# Side-chain changes in a minibinder against the UvrC GIY-YIG domain

How does a small protein hold on to a surface that mixes an exposed strand edge, charged side chains and hydrophobic leucines? Backbone groups need hydrogen-bond partners, charges are costly to take out of water, and leucines call for a matching shape. That is the problem posed by this site on the GIY-YIG domain of UvrABC system protein C from Thermotoga sp.

Target sequence: EEPGVYIFKNKGVPIYIGKAKRLSSRLRSYLNPQTEKVFRIVEEADELETIVVMNEREAFILEANLIKKYRPKYNV

Starting minibinder, 89 residues: MTAEERKEIVRDKLEEAATNPEKLVTMLRLALETMEEYGINDEEIAKEIRENAEKVKGMGNEIFIPMRVLKAMLKILLDAAEDEAEKNQ

This is the structural model for those sequences.
């Protein structure tokens, strides 16, 4: 398991931040989008950042802090 | 092995690479070799793939990759997986 946070960015600005119990499985689903929202995120993003953390609690804390800091447009 | 089975192997490799810089570098370099093998003449994406393979090589538990490079690498490898299934049937 690779718990972590993924950050889709456009021109250096986070547009969507999420967390995953298994980062690899979540990224796979984003690269094959199933919804209009996911499709828009992947089409707008020009960069992907992933951050592996020690456990799900750390992923939850990091995600919450990053969303609070950046208030990404697709996180609602 | 069917085309879909070969493509699934590529997708499984990507899942492993998403958290491992060395595995991601391996996939990026394989995409470059595949472009050469198949005569794919896109010098701009090849340059970007090469440049990002070098950048990723120095990364650890935090990976940065342009979406265009990631999508191009995946397309190249998936198309090759399908072509190989047709040649080996």
């Amino acid at each position: 398991e690779e718990p972590g946070v993924y950050i889709f960015k456009n021109k250096g600005v986070p547009i969507y931040i999420g967390k995953a119990k298994r980062l690899s499985s979540r990224l796979r689903s984003y690269l094959n989008p199933q919804t209009e929202k996911v499709f828009r995120i992947v089409e707008e993003a020009d960069e992907l950042e992933t951050i592996v953390v020690m456990n799900e609690r750390e992923a939850f804390i990091l995600e919450a802090n990053l969303i609070k800091k950046y208030r990404p447009k697709y996180n609602v | 092995m069917t085309a879909e089975e070969r493509k699934e192997i590529v997708r499984d490799k990507l899942e492993e690479a998403a958290t491992n810089p060395e595995k991601l570098v391996t996939m990026l370099r394989l995409a470059l070799e595949t472009m050469e093998e198949y005569g794919i003449n896109d010098e701009e994406i090849a340059k970007e793939i090469r440049e990002n393979a070098e950048k990723v090589k120095g990364m650890g538990n935090e990976i940065f990759i342009p979406m265009r490079v990631l999508k191009a690498m995946l397309k190249i490898l998936l198309d090759a997986a399908e072509d190989e299934a047709e040649k080996n049937q």

Each round makes one change to the binder and compares the variant with the parent sequence, meaning the best design so far. Nothing here is measured: every structure and every effect on binding is a computed prediction.

## Round 1: Leu70Val

Where does Leu70Val belong: stronger binder, weaker binder, or no change?

Result: Weaker binder, by prediction. Leu70, in the binder's fourth helix, rests against target Leu31, while the valine variant has no reliable bound arrangement. Valine is shorter and less suited to a helix, and either property may be responsible. The parent sequence keeps leucine.

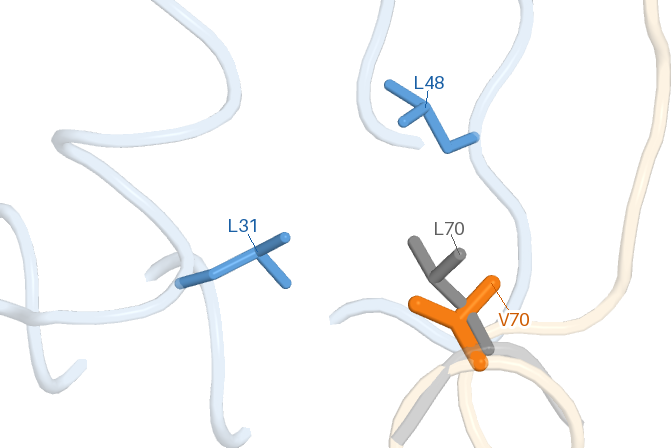
Leu70Val beside target Leu31 and Leu48, with the old side chain in gray, the new one in orange and target residues in blue. Dashes in these pictures mark polar contacts in a single prediction; the discussion ignores those that don't recur across predictions.

## Round 2: Phe64Thr

Would ordering Phe64Thr give a better binder than the parent sequence?

Result: Yes, a far better one is predicted. On the binder's strand, Phe64 lies against target Glu49. Threonine meets target Glu47 instead, and binder Glu62 stops packing against target Glu49. A small polar residue that favors strands plausibly suits this acidic surface better than an aromatic ring does. The change is carried forward.

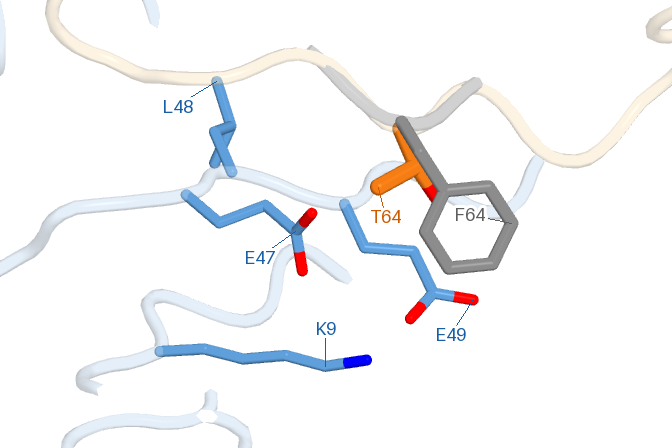
Phe64Thr with target Lys9, Glu47, Leu48 and Glu49.

## Round 3: Leu14Thr

What would you expect Leu14Thr to do to binding strength, if anything?

Result: Probably weaken it, according to the prediction. Either residue, in the binder's first helix, only grazes target Leu31. With threonine, however, binder Thr19 loses its packing with target Glu2, as does binder Leu70 with target Leu31. Leucine may help position the binder's helices, and it stays.

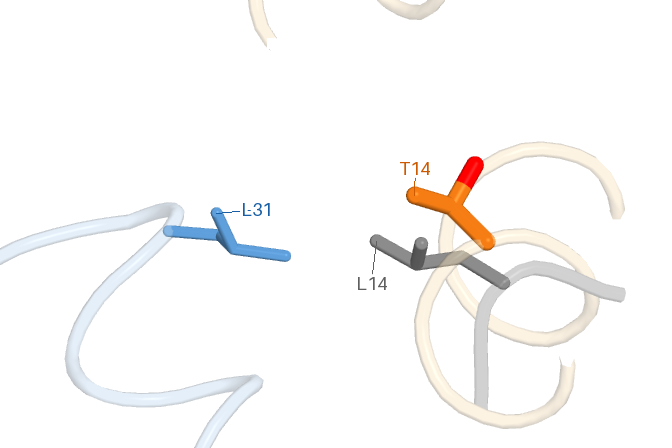
Leu14Thr near target Leu31.

## Round 4: Pro66Tyr

Would Pro66Tyr strengthen the binder's grip on the target?

Result: No, the predicted grip is much weaker. Pro66, on the binder's strand, lightly brushes target Asp46 and Glu47, and the tyrosine variant cannot be placed with confidence. Tyrosine may be too bulky here, though such faint contacts do not establish the cause. Proline is retained.

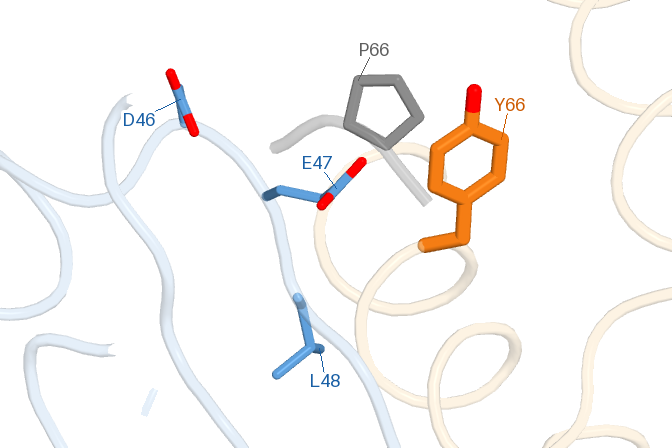
Pro66Tyr laid onto the earlier design's pose, with target Asp46, Glu47 and Leu48.

## Round 5: Ile63His

Would you expect Ile63His to loosen the binder's hold?

Result: Yes, the modelled hold loosens greatly. Ile63, on the binder's strand, hydrogen-bonds backbone to backbone with target Thr50, and no dependable complex emerges with histidine. Histidine has the same backbone groups, so isoleucine's branched, hydrophobic side chain presumably helps set the strand up for pairing. The change is dropped.

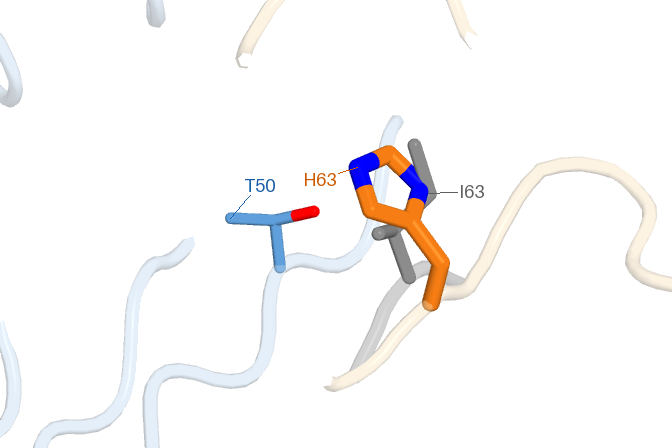
Ile63His opposite target Thr50.

## Round 6: Pro66His

Which direction does binding move with Pro66His?

Result: Nowhere; predicted binding stays about flat. Histidine packs against target Glu47, which proline hardly reaches, while binder Leu70 loses contact with target Leu31. This strand position evidently does not require proline, and it accepts a ring smaller and more polar than tyrosine's. The parent sequence is unchanged.

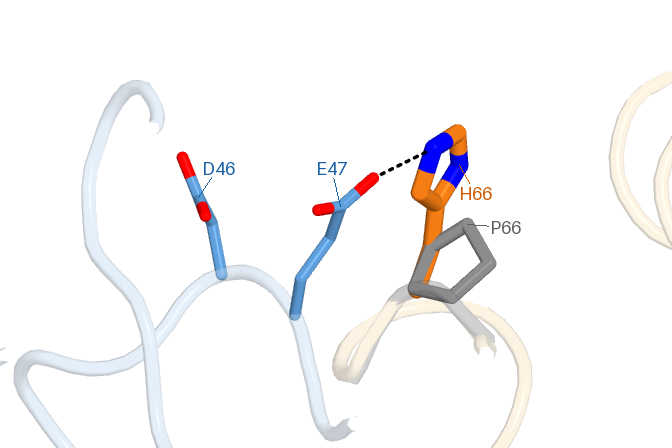
Pro66His beside target Asp46 and Glu47.

## Round 7: Ala18Leu

Does Ala18Leu make a stronger binder, a weaker binder, or no difference?

Result: A stronger binder is predicted. Ala18, in the binder's first helix, touches target Ser24. Leucine instead reaches target Leu27 and Leu48, keeping the backbone hydrogen bond to target Thr50. Burying this hydrophobic patch seems to outweigh the packing lost between binder Thr19 and target Glu2, and between binder Leu70 and target Leu31. Leu18 joins the parent sequence.

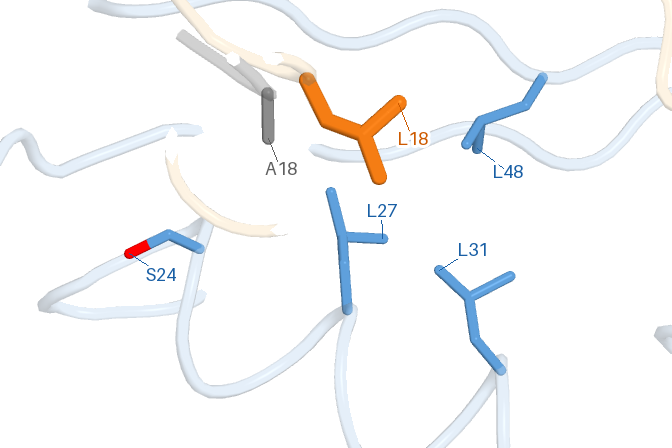
Ala18Leu among target Ser24, Leu27, Leu31 and Leu48.

## Round 8: Glu15Asp

Would ordering Glu15Asp get you a better binder?

Result: No, a roughly equivalent one is expected. From the binder's first helix, Glu15 lies against target Ser24 and Arg28 and forms a salt bridge with the arginine. The shorter aspartate keeps the bridge and the serine contact but no longer packs against the arginine, and binder Leu14 eases off target Leu31. These losses appear to cost little. The change is not adopted.

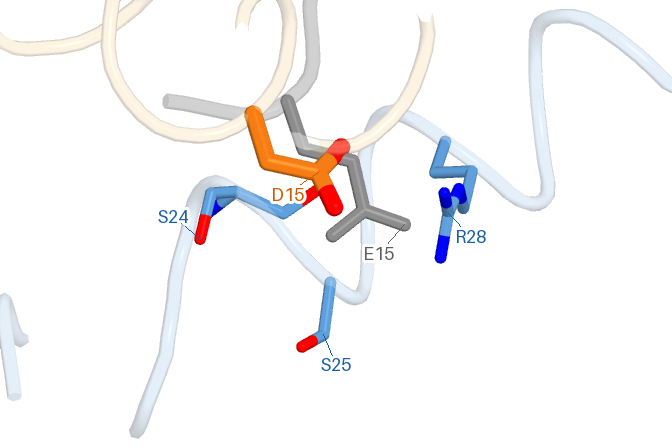
Glu15Asp with target Ser24, Ser25 and Arg28.

## Round 9: Glu16Val

What, if anything, should Glu16Val do to the strength of binding?

Result: Probably nothing, as computed. Glutamate and valine alike only skim target Ser24 from the binder's first helix. With so little contact, swapping a charge for a hydrophobic group apparently matters little. The parent sequence stands.

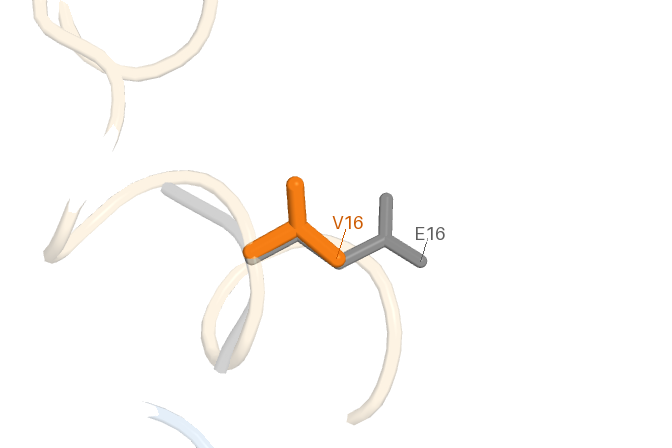
Glu16Val, with no target residue close enough to be drawn.

## Round 10: Ile63Tyr

Would Ile63Tyr give the binder a firmer grip?

Result: No, it sharply weakens the predicted grip. Binder Ile63 pairs with the backbone of target Thr50, whereas the tyrosine variant finds no trustworthy placement. Histidine fares similarly, suggesting that this strand position prefers a branched aliphatic side chain to a ring bearing polar groups. Isoleucine stays.

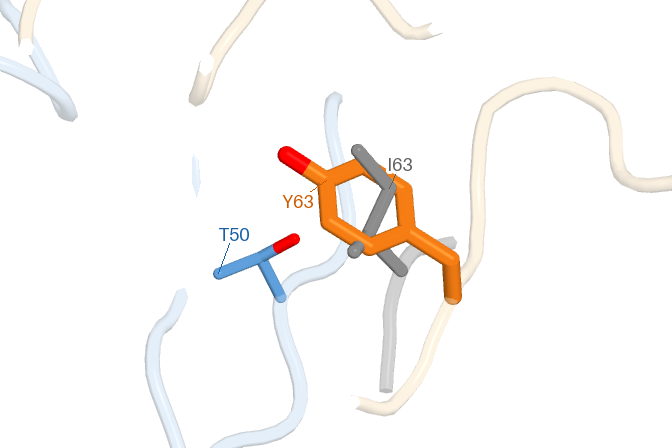
Ile63Tyr opposite target Thr50.

## Round 11: Val56Ala

Is Val56Ala likely to loosen the binder's hold?

Result: No, it tightens the modelled hold. Neither residue, in the binder's third helix, keeps up any contact with the target. With alanine, though, binder Leu18 and Leu70 both settle against target Leu31. The effect is probably indirect: a smaller, helix-favoring residue may let the binder's helices sit more favorably. Ala56 is carried forward.

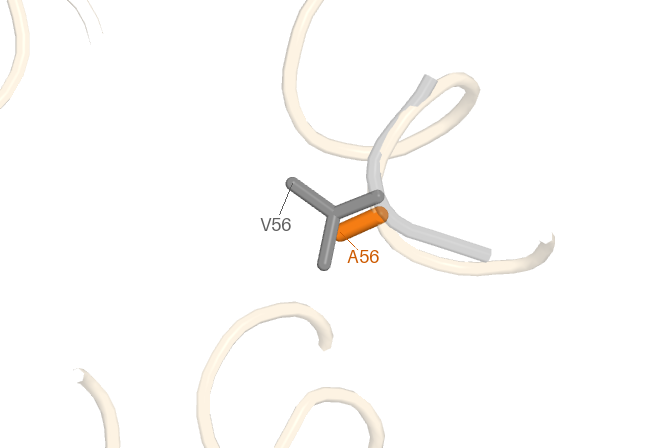
Val56Ala, with no target residue near enough to show.

## Round 12: Glu15Ala

Which way does binding strength move with Glu15Ala?

Result: Upward, in the prediction. Alanine gives up the salt bridge to target Arg28 and the contact with target Ser24, but still lies against the arginine. Binder Arg11, Asp12 and Leu74 gain packing with target Asn32, Arg28 and Leu31, respectively, while binder Leu18 parts from target Leu31 and binder Thr19 from target Val52. A small side chain may let the first helix seat better than either acid allows. Ala15 enters the parent sequence.

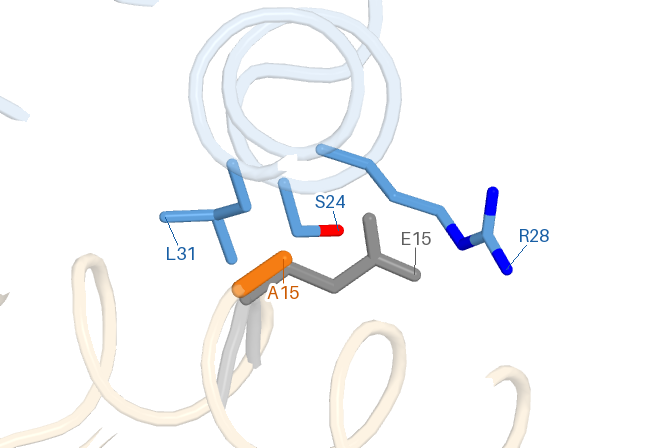
Glu15Ala with target Ser24, Arg28 and Leu31.

## Round 13: Lys71Gly

Which bin fits Lys71Gly: stronger binder, weaker binder, or no change?

Result: No appreciable change is predicted. Lys71, in the binder's fourth helix, leans on target Val42 and hydrogen-bonds to its backbone, while glycine makes no lasting contact. Water competes for such hydrogen bonds, which may explain why this one is dispensable. Lysine remains in the parent sequence.

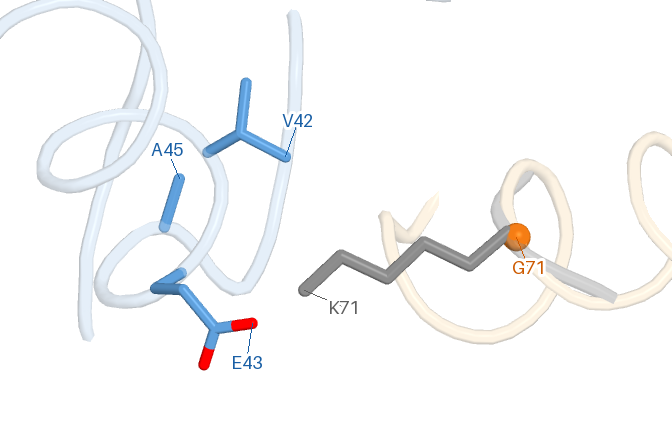
Lys71Gly near target Val42, Glu43 and Ala45.

## Round 14: Ile65His

Would Ile65His be a better binder to order than the parent sequence?

Result: No, it is computed to be about equivalent. Histidine preserves the binder strand's backbone pairing with target Leu48 and adds packing against that residue. Binder Ala15 and Thr19 gain hydrogen bonds to target Ser24, but binder Asp12 and Leu70 lose packing with target Arg28 and Leu31, respectively. Gains and losses seem to cancel, and isoleucine is kept.

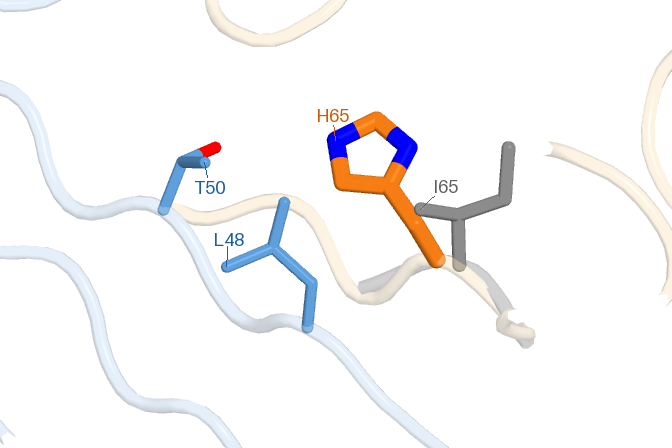
Ile65His beside target Leu48 and Thr50.

## Round 15: Leu18Tyr

What effect on binding, if any, would you expect from Leu18Tyr?

Result: The prediction is that it probably weakens it. Tyrosine keeps leucine's contacts with target Leu27 and Leu48 and the backbone hydrogen bond to target Thr50. It also packs against that threonine, and binder Ala15 reaches target Leu27. These added contacts do not explain the decline; the larger ring or its hydroxyl may fit the hydrophobic patch poorly. Leucine stays.

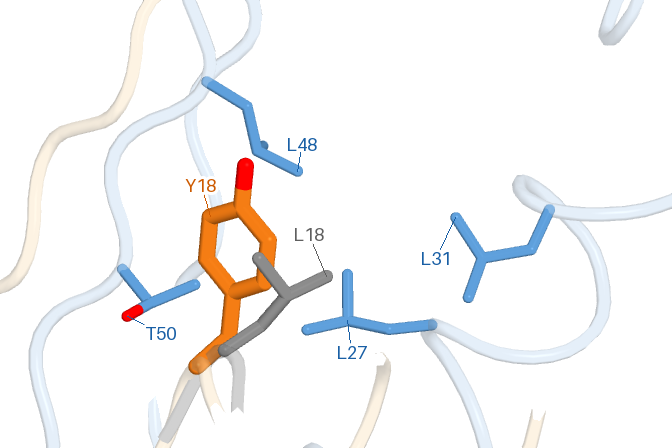
Leu18Tyr among target Leu27, Leu31, Leu48 and Thr50.

## Round 16: Asp12Gln

Would Asp12Gln strengthen how the binder grips the target?

Result: No, predicted binding stays roughly where it is. Asp12, in the binder's first helix, both packs against target Arg28 and forms a salt bridge with it. Neutral glutamine keeps only the packing, so the charge pair seems to add little, perhaps because binder Glu8 also pairs with that arginine. The change is set aside.

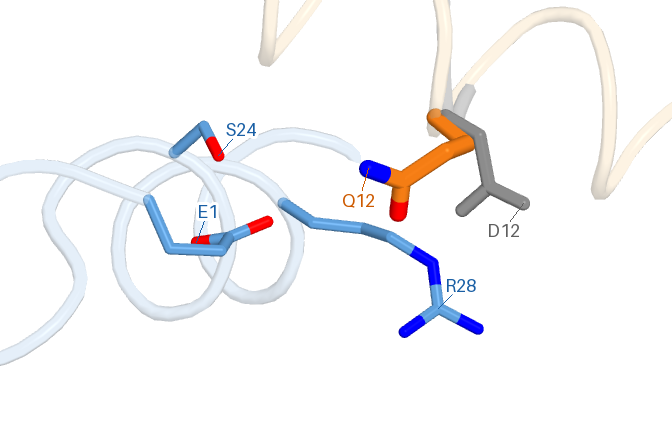
Asp12Gln with target Glu1, Ser24 and Arg28.

## Round 17: Ala15Gly

Would you expect Ala15Gly to loosen the hold on the target?

Result: No, the computed hold is essentially unchanged. Alanine rests against target Arg28, whereas glycine only brushes target Ser24, Arg28 and Leu31. Binder Asn61 also loses packing with target Val52. The tie suggests that smallness matters more here than the methyl group's contact. The parent sequence keeps alanine.

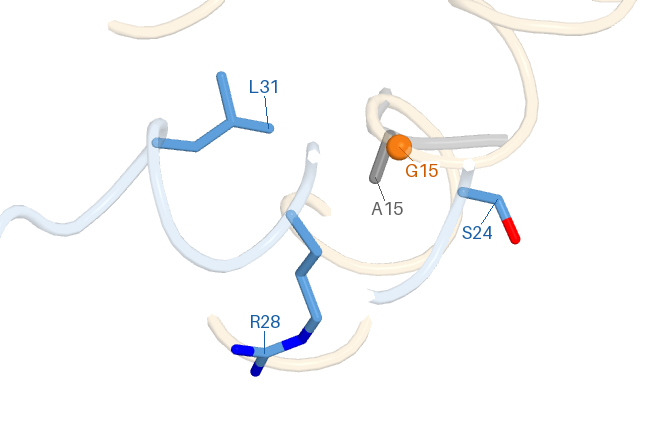
Ala15Gly facing target Ser24, Arg28 and Leu31.

## Round 18: Glu62Trp

In which direction does Glu62Trp move binding?

Result: Neither; predicted binding stays about level. Glu62, on the binder's strand, touches target Ile51 and sits near the like charge of target Glu49. Tryptophan keeps the first contact and hydrogen-bonds to that glutamate, which binder Thr64 now also touches. However, binder Arg11 approaches the positive target Arg28, and binder Asp12 stops packing against it. Relief in one place may be offset by repulsion in another, and the change is not kept.

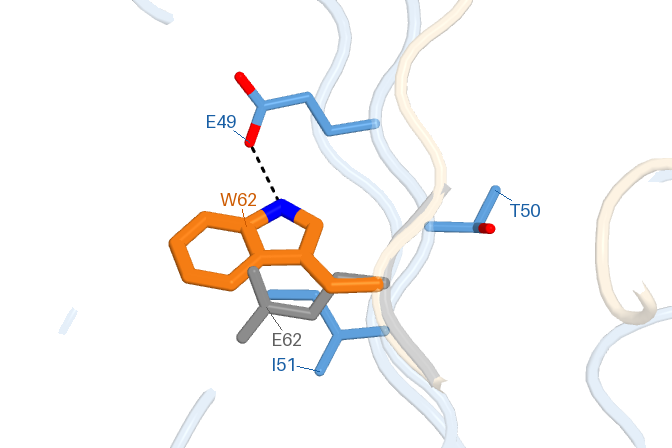
Glu62Trp alongside target Glu49, Thr50 and Ile51.

## The resulting design

The best design overall is the parent sequence from round 12, carrying Phe64Thr, Ala18Leu, Val56Ala and Glu15Ala. It is predicted to bind far better than the starting design, and its interface is modelled with confidence.

Final sequence: MTAEERKEIVRDKLAEALTNPEKLVTMLRLALETMEEYGINDEEIAKEIRENAEKAKGMGNEITIPMRVLKAMLKILLDAAEDEAEKNQ

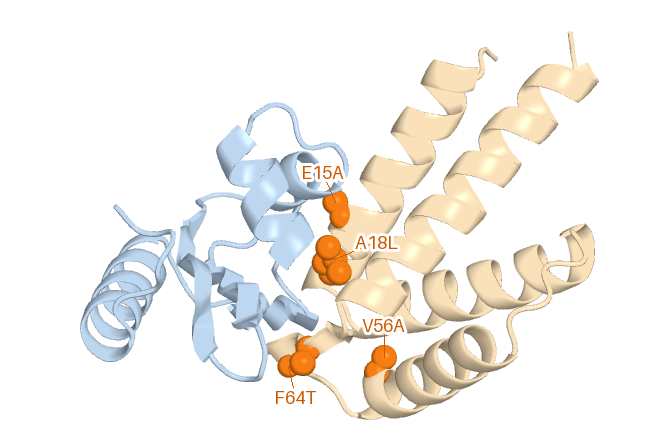
The whole final complex, with the target in pale blue, the binder in pale orange and the side chains that differ from the start as orange spheres.

## What this target wants from a binder

The predictions favor a binder that pairs with the target's strand edge, through backbone hydrogen bonds from binder Asn61, Ile63, Ile65 and Met67 to target Val52, Thr50, Leu48 and Asp46, respectively. Along this stretch of the binder they prefer isoleucine at position 63 and a small, polar threonine at 64, facing the target's glutamates. Binder Met67 also packs against target Phe8 and Ala45, though no alternative is tested there.

They also favor binder leucines at positions 14, 18 and 70 over the patch formed by target Leu27, Leu31 and Leu48. Small residues do well at binder position 15, opposite target Arg28, and at 56, away from the interface. The salt bridges from binder positions 12 and 15 appear individually dispensable, and the changes tried at 16, 62, 65 and 71 make little predicted difference.

The choices to avoid in the binder, on these predictions, are histidine or tyrosine at 63, phenylalanine at 64, tyrosine at 18 or 66, threonine at 14 and valine at 70. At this site, a side chain that fits seems to matter more than one that simply adds contacts.